Nanobody substitutions against tRNA(adenine(34)) deaminase

The target is tRNA(adenine(34)) deaminase from a Gammaproteobacteria bacterium.

Target sequence: MNHNDYMQIALDELHAGVKSGLNPVGSIIVRHKDGEIIGRGRNLVPIHNDPTAHAEVIAIRQACDHSGMPKLTDCTLYTTLEPCPMCCWAILTAGIEQLVLGARLTVIKKVNYGDYTVENLVAMTNANITITTGIREEECARLRSAWELR

Starting nanobody, numbered sequentially along the chain: QVQLVESGGGLVQAGGSLRLSCAASGRTSSIRRMAWFRQAPGKEREFVAAVARSGSTAYADSVKGRFTISRDNAKNTVFLQMNSLKPEDTAVYYCAAIVDDDDNLSGFDIYYWGQGTQVTVSS

Folding the sequences together gives this model.
């Protein structure tokens, strides 16, 4: 499976979340050695009553439970929307070495992150992470933007 | 701040109906959506229905065709008409208001919650 195929699976999480009235963000974690999806996440903030229950964090928690380890060094995280600063730091803390994202945070009109980009935050660290952009970007952006209008 | 007060819960036999209401007060002009969630004992809180300022609605699959959400904008009140009730609908029902907040650092919606109203459906 290629990046577009894995991003489709993250989009499936996004669509399931939308059907449940949740913010349209989906994330998955893929283990490199066998291509297995070991974590899946969607926004669960209102469900868990937990402000940290973002799609990326939920996927990381599931992947660590699956592997029995608090590190995901041979994994790729796919997400439909650029991680917020909290989720970006969670990705770094987990040791994830590849991040593939769809839409950028600029599609959200009312978020107060200043000049943050995932690249800017990563650059503040010694983290060795590859960031791949532009995967299903227009589709991811459209779905997130449509939510802002609802 | 937004305050939410639910009412209309109670005990009803399976197949019956209830109408929940939720009155919003405070900074109600900031409310973008209103929603109902529910939580059964030992289960996670789950989405039931939502209505946006635009009038657009969304429903959980488990309640489609049985529940109707509606809104009275003049009174800042939302309603949940629950028909054909099943024992599985037994839960505490929470009203939620989703607001715009200029200080939002999460990048996600800000939720205000009511205290909840118990709905019990007997078999």
């Amino acid at each position: 499976m290629n990046h577009n195929d894995y991003m489709q699976i993250a989009l499936d999480e996004l669509h399931a979340g939308v059907k449940s009235g949740l913010n349209p963000v989906g994330s998955i974690i893929v283990r490199h050695k066998d291509g297995e999806i070991i974590g899946r996440g969607r926004n669960l903030v209102p469900i868990h009553n937990d402000p940290t229950a973002h799609a990326e964090v939920i996927a990381i928690r599931q992947a660590c439970d699956h592997s029995g380890m608090p590190k995901l060094t041979d994994c790729t995280l796919y997400t439909t929307l650029e991680p917020c600063p909290m989720c970006c730091w969670a990705i770094l803390t987990a040791g994830i070495e590849q991040l593939v994202l769809g839409a950028r945070l600029t599609v959200i009109k009312k978020v107060n992150y200043g000049d943050y980009t995932v690249e800017n935050l990563v650059a503040m660290t010694n983290a060795n992470i590859t960031i791949t952009t532009g995967i299903r970007e227009e589709e991811c952006a459209r779905l997130r933007s449509a939510w802002e209008l609802r | 701040q937004v305050q939410l007060v639910e009412s209309g819960g109670g005990l009803v036999q399976a197949g019956g109906s209830l109408r929940l209401s939720c009155a919003a007060s405070g900074r109600t002009s900031s409310i973008r959506r209103m929603a109902w969630f529910r939580q059964a004992p030992g289960k996670e809180r789950e989405f039931v229905a939502a209505v946006a300022r635009s009038g657009s609605t969304a429903y959980a699959d488990s309640v489609k065709g049985r529940f109707t959400i509606s809104r009275d904008n003049a009174k800042n009140t939302v309603f949940l008409q629950m028909n054909s009730l099943k024992p599985e609908d037994t839960a505490v029902y929470y009203c939620a208001a989703i607001v715009d907040d200029d200080d939002n650092l999460s990048g996600f919606d800000i939720y205000y919650w009511g205290q909840g109203t118990q709905v019990t459906v007997s078999s």

Every structure and binding outcome here is computed rather than measured.

1. Problem: Are A52→W and F108→D a good idea for binding? Solution: A good idea; predicted affinity rises. In CDR2, A52 only grazes target R150, whereas tryptophan lies against W147 and R150, and binder S56 and T57 gain hydrogen bonds to R150. In CDR3, D108 gives up phenylalanine's packing with target N23 and V25 but hydrogen-bonds to H54. Either substitution could be responsible, and both enter the baseline.

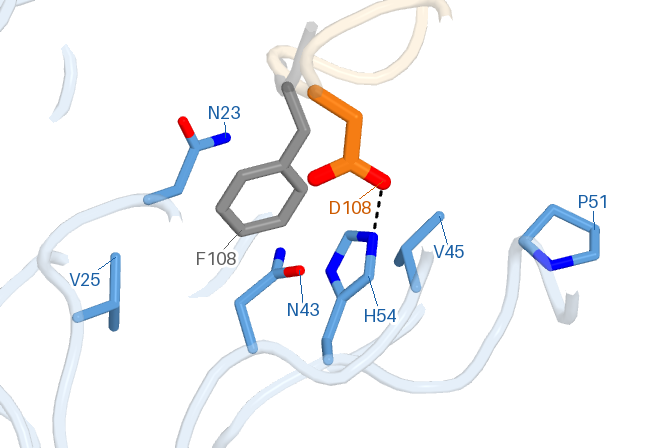
F108→D near target N23, V25 and H54, with the old side chain gray, the new one orange and target residues blue. These views use one predicted model apiece and draw its polar contacts as dashes; only those that persist from model to model count as bonds in the text.

2. Problem: What is the binding outcome of D100→P, G107→N and Y111→R? Solution: A large predicted reduction, with no reliable placement of the binder. In the baseline, these CDR3 positions supply a salt bridge to target K110, a backbone hydrogen bond to Y113 and packing against P46, respectively. Their replacements' contacts are unknown.

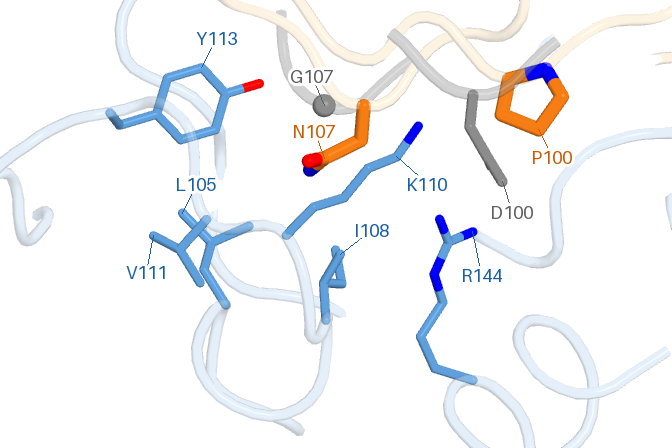
G107→N and D100→P near target K110, V111 and Y113.

3. Problem: Do R32→W, G107→Y and D109→Q make a better binder? Solution: No, a worse one in the prediction. Y107 reaches target L81, L105, I108 and V111, but CDR1's R32 and CDR3's D109 surrender salt bridges to target E148 and K110. The added hydrophobic contact apparently fails to compensate.

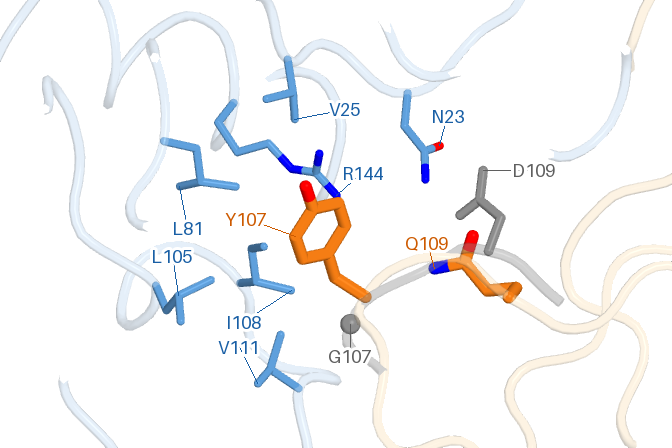
G107→Y and D109→Q near target N23, L81, I108 and V111.

4. Problem: Are D108→V and D109→L affinity-enhancing, affinity-reducing or neutral? Solution: Strongly affinity-reducing, as modelled. V108 loses the hydrogen bond to target H54, and L109 trades the K110 salt bridge for packing against N23. This polar patch seems to suit carboxylates better than aliphatic side chains.

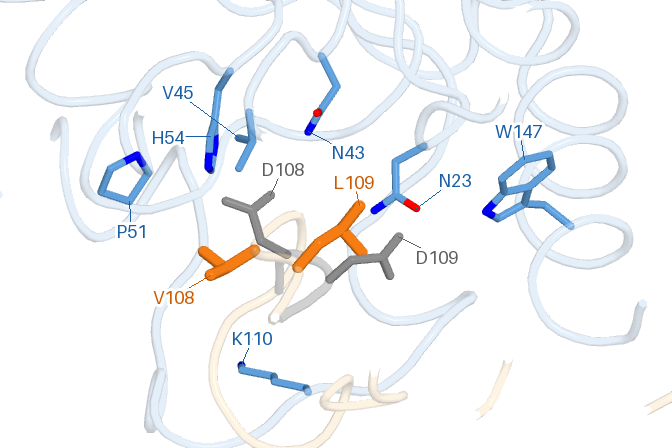
D108→V and D109→L near target N23, H54 and K110.

5. Problem: Would you keep or drop R32→Y, W52→A and S54→D? Solution: Drop them; predicted binding suffers. Y32 loses the salt bridge to target E148, and D54, like serine, only brushes R150. A52 still meets R150 but not W147, while binder S56 and T57 lose their bonds to R150, suggesting that tryptophan helps seat CDR2.

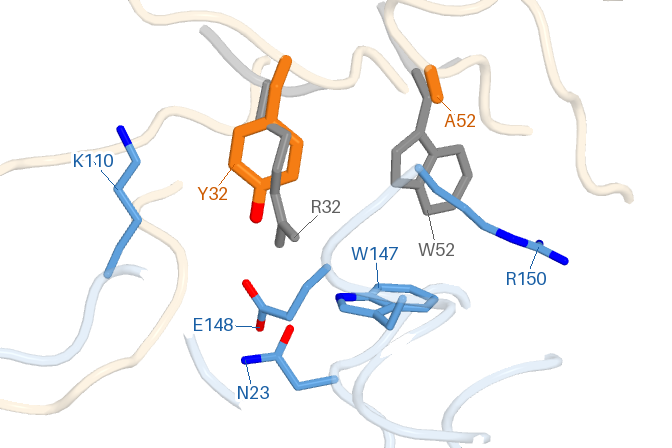
R32→Y and W52→A near target W147, E148 and R150.

6. Problem: Do L105→V and S106→Q give tighter, looser or the same binding? Solution: About the same, by prediction. Valine, like leucine, only skims target N112 and Y113. Q106 adds packing against Y113 and keeps the backbone hydrogen bond, which needs no particular side chain. The baseline stands.

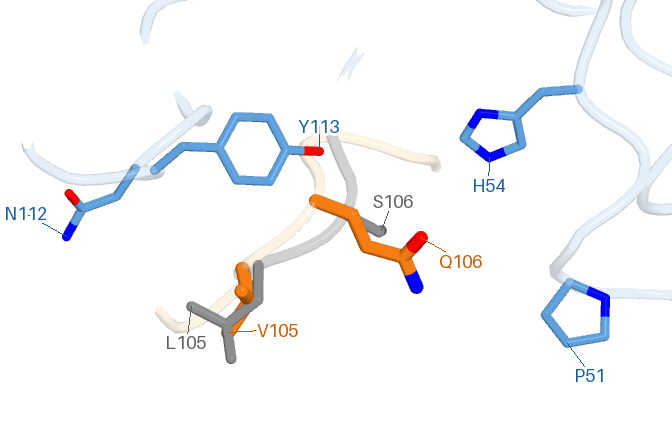
S106→Q and L105→V near target N112 and Y113.

7. Problem: Are W52→L and G107→F a good idea? Solution: A bad idea; predicted binding drops. L52 retains target R150 but loses W147, and the neighboring CDR2 bonds to R150 vanish again. F107 nestles against target H54, L81, L105 and I108 but forfeits the backbone bond to Y113. Either change may be costly.

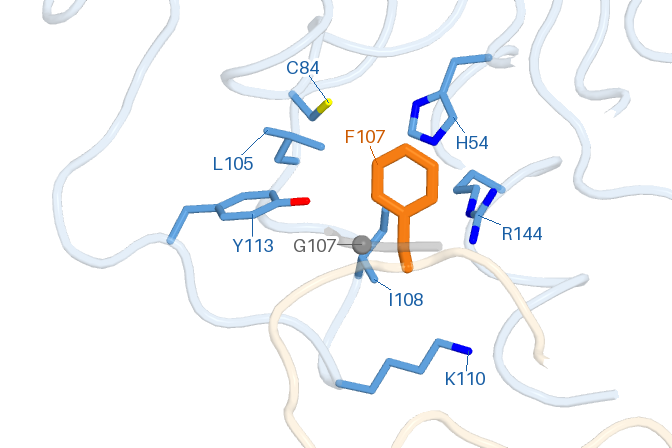
G107→F near target H54, L105, I108 and Y113.

8. Problem: What comes of R32→K, D100→N and Y111→S? Solution: A reduction in predicted binding. K32 loses the salt bridge to target E148 yet stays near the like-charged K110, and neutral N100 cannot pair ionically with that lysine. S111 still meets target P46, so poorer electrostatics is a plausible cause.

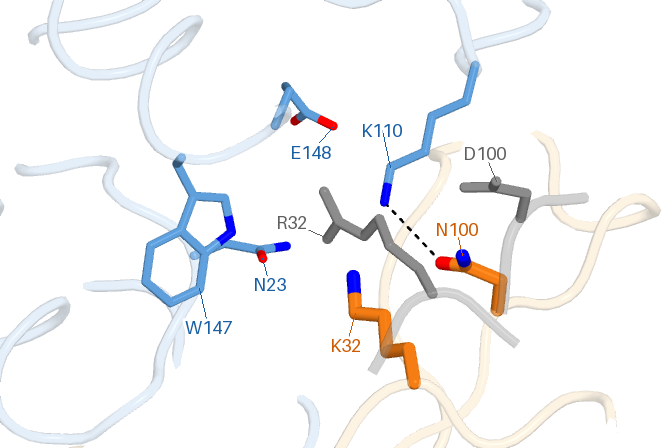
R32→K and D100→N near target K110 and E148.

9. Problem: Do S54→N, Y59→L and N104→T improve the binder? Solution: No, it is predicted to be little different. In CDR2, position 54 stays marginal to target R150, and L59 loses only a glancing contact with K19. In CDR3, T104 preserves the backbone pairing with target N112 and adds packing. The baseline is unchanged.

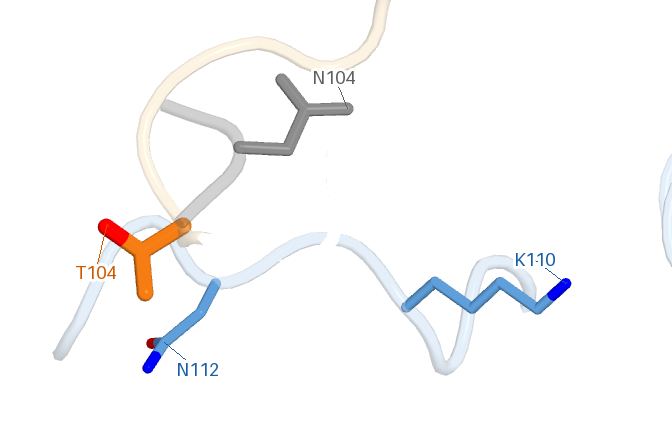
N104→T near target K110 and N112.

10. Problem: How would you categorize R33→L, Y59→D and N104→H? Solution: Strongly affinity-reducing in the model. CDR1's L33 loses arginine's light contacts with target G21, N23 and W147, while H104 loses the backbone bond to N112. D59, like tyrosine, merely grazes target K19. These modest changes do not fully explain so large a drop.

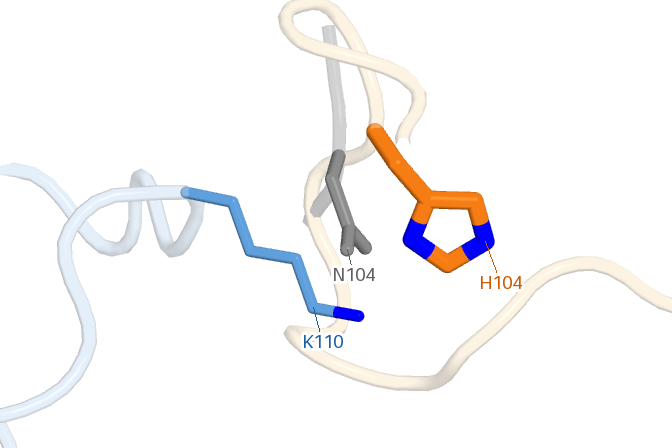
N104→H near target K110.

11. Problem: Would you keep or drop R32→Y, S56→N and A58→D? Solution: Keep them; predicted binding improves, and all three join the baseline. D58 turns alanine's faint contact with target R150 into a salt bridge, and N56 rests against R150 where serine hydrogen-bonded. Y32 leaves the interface, shedding both attraction to target E148 and repulsion from K110. The new charge pair is a likely contributor, though it is not tested alone.

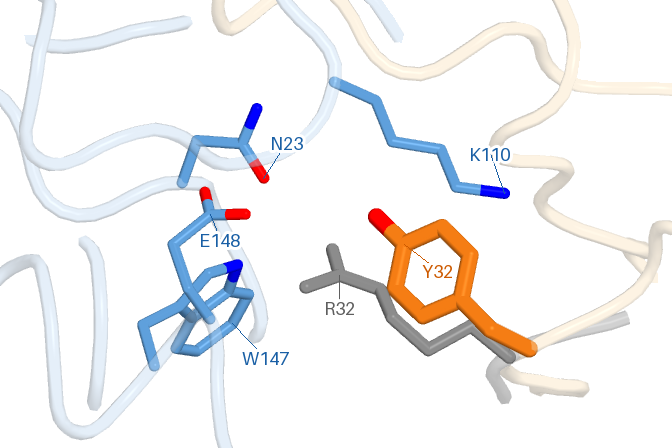
R32→Y near target K110, W147 and E148.

12. Problem: What is the verdict on L105→P, S106→F and D109→E? Solution: Much the same predicted binding, so the baseline stays. P105 remains peripheral, and F106 reproduces serine's backbone bond and packing with target Y113. E109 keeps the hydrogen bond that aspartate now makes to target N23 and adds one to W147, without evident benefit.

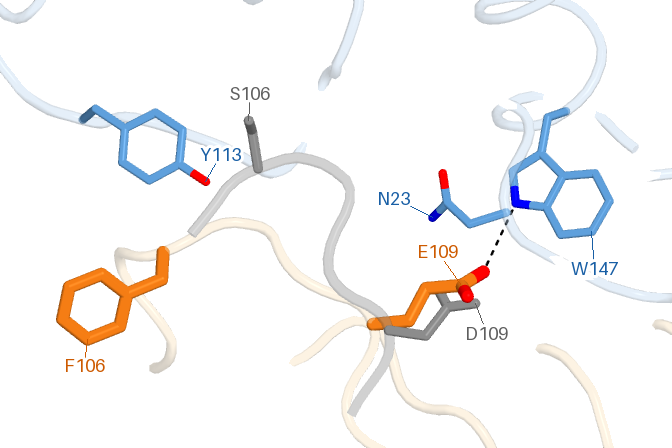
S106→F and D109→E near target N23, Y113 and W147, with the old binder laid onto the new pose.

13. Problem: Are R33→G, D58→H and D100→Y a good idea? Solution: A bad idea; modelled affinity falls. G33 loses arginine's packing with target W147, and H58 exchanges the R150 salt bridge for contacts with V18 and K19. Y100 lies against target K110, as aspartate does in this baseline, so the first two changes look more suspect.

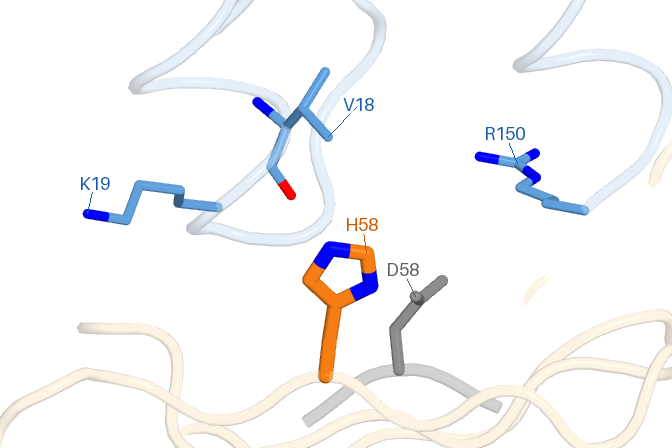
D58→H near target V18, K19 and R150.

14. Problem: What is the outcome of T57→R, D58→P and Y111→T? Solution: A large reduction in predicted affinity. R57 and P58 both lose hold of target R150, removing a backbone hydrogen bond and the salt bridge. T111 still meets target P46, but framework F37 and E44 lose packing with P46 and I47. Swapping an acid for a base beside R150 probably hurts.

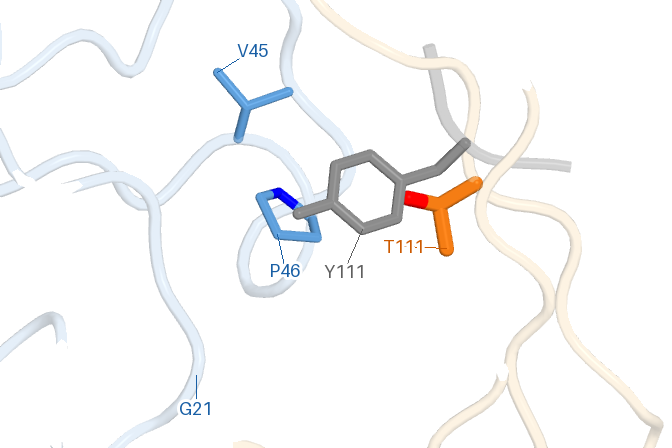
Y111→T near target G21, V45 and P46.

15. Problem: Do W52→A, S54→D and L105→P make a better binder? Solution: No, a far worse one by prediction. A52 loses tryptophan's packing with target W147 and R150, and D54 loses the bond serine now makes to R150's backbone. P105 gains a backbone bond to target N112 and is tolerated in design 12, which points toward CDR2 as the cause.

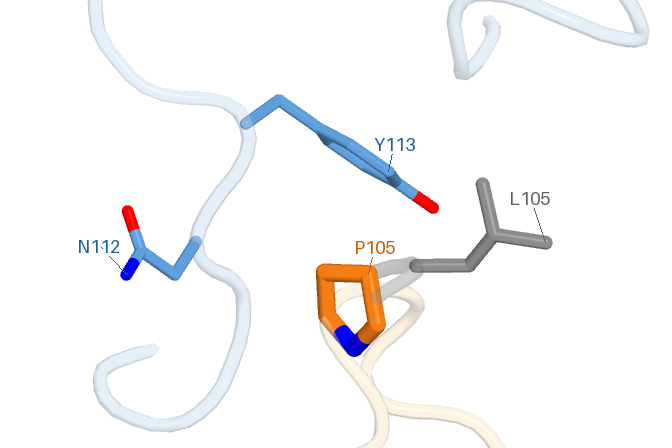
L105→P near target N112 and Y113.

16. Problem: How would you categorize L105→P, S106→F and G107→A? Solution: Affinity-enhancing, as computed, and all three enter the baseline. P105 gains a backbone bond to target N112, F106 keeps the one to Y113, and position 107 shifts its light touch from R144 to V111. Binder D108 trades its bond to target H54 for one to N23 and a salt bridge with R144. Design 12 shares the first two substitutions without gain, so alanine may help reposition the loop, although that design also carries E109.

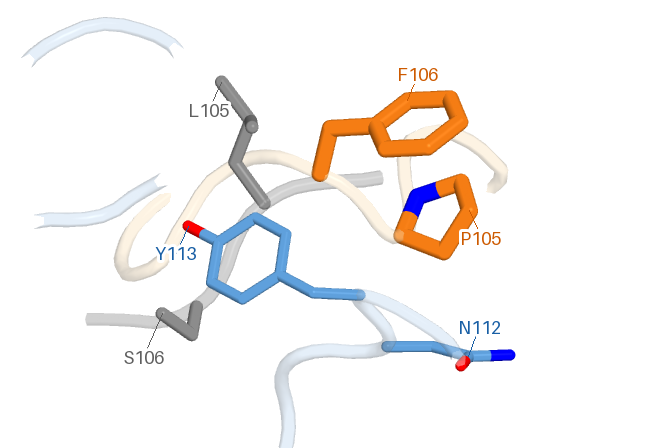
S106→F and L105→P near target N112 and Y113, with the old binder laid onto the new pose.

17. Problem: Would you keep or drop R33→N, D58→E and F106→L? Solution: Drop them; predicted binding suffers badly, and the complex cannot be modelled with confidence. In the baseline, R33 engages target G21 and W147, D58 pairs with R150, and F106's backbone bonds to Y113. Without trustworthy new contacts, no single substitution can be blamed.

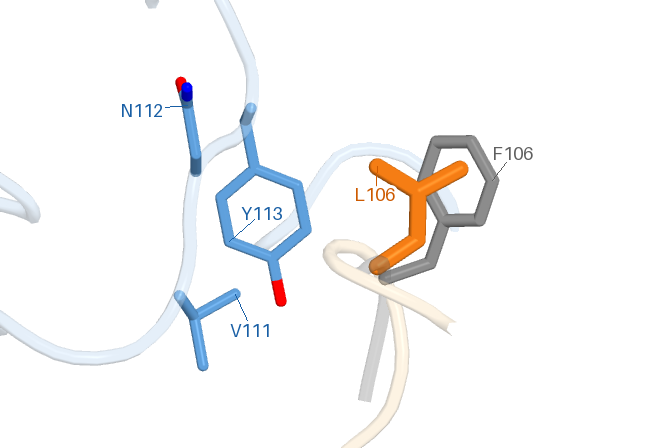
F106→L near target V111, N112 and Y113.

The best overall is design 16, which has a confidently modelled interface and is predicted to bind far better than the start. It carries R32→Y, A52→W, S56→N, A58→D, L105→P, S106→F, G107→A and F108→D.

Final sequence: QVQLVESGGGLVQAGGSLRLSCAASGRTSSIYRMAWFRQAPGKEREFVAAVWRSGNTDYADSVKGRFTISRDNAKNTVFLQMNSLKPEDTAVYYCAAIVDDDDNPFADDIYYWGQGTQVTVSS

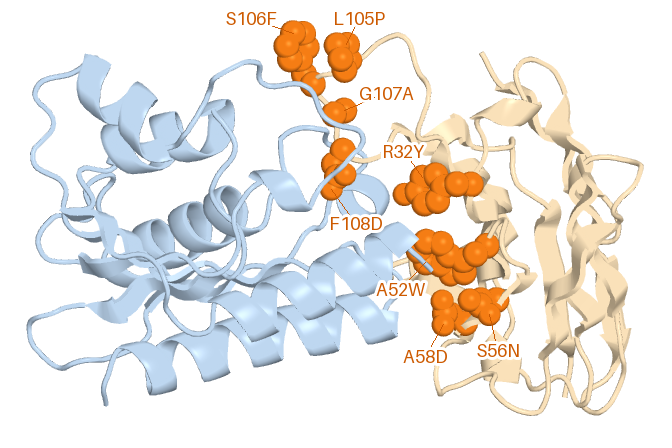
The final complex, with the target pale blue, the binder pale orange and side chains that differ from the start as orange spheres.

The predictions favor a binder that surrounds target W147 and R150. That means a large aromatic at binder position 52, aspartate at 58, hydrogen bonds from S54, N56 and the backbone of T57, and arginine at 33 reaching target G21 and W147.

In CDR3, they favor acids at 108 and 109 facing target N23, with D108 also pairing with R144, and they retain D100 beside K110. Positions 105 and 106 hold target N112 and Y113 through the backbone and accept varied side chains, while 107 seems best kept small. Binder F37, E44, Y111 and W113 cover the target's V45–H48 stretch, and F47 covers S20 and G21, largely through aromatic packing; of these, only Y111 is varied.

The changes to avoid, each seen only alongside others, are shrinking W52, replacing R33, D58, D100 or Y111, making both 108 and 109 aliphatic, and putting a large residue at 107, even when it adds contacts.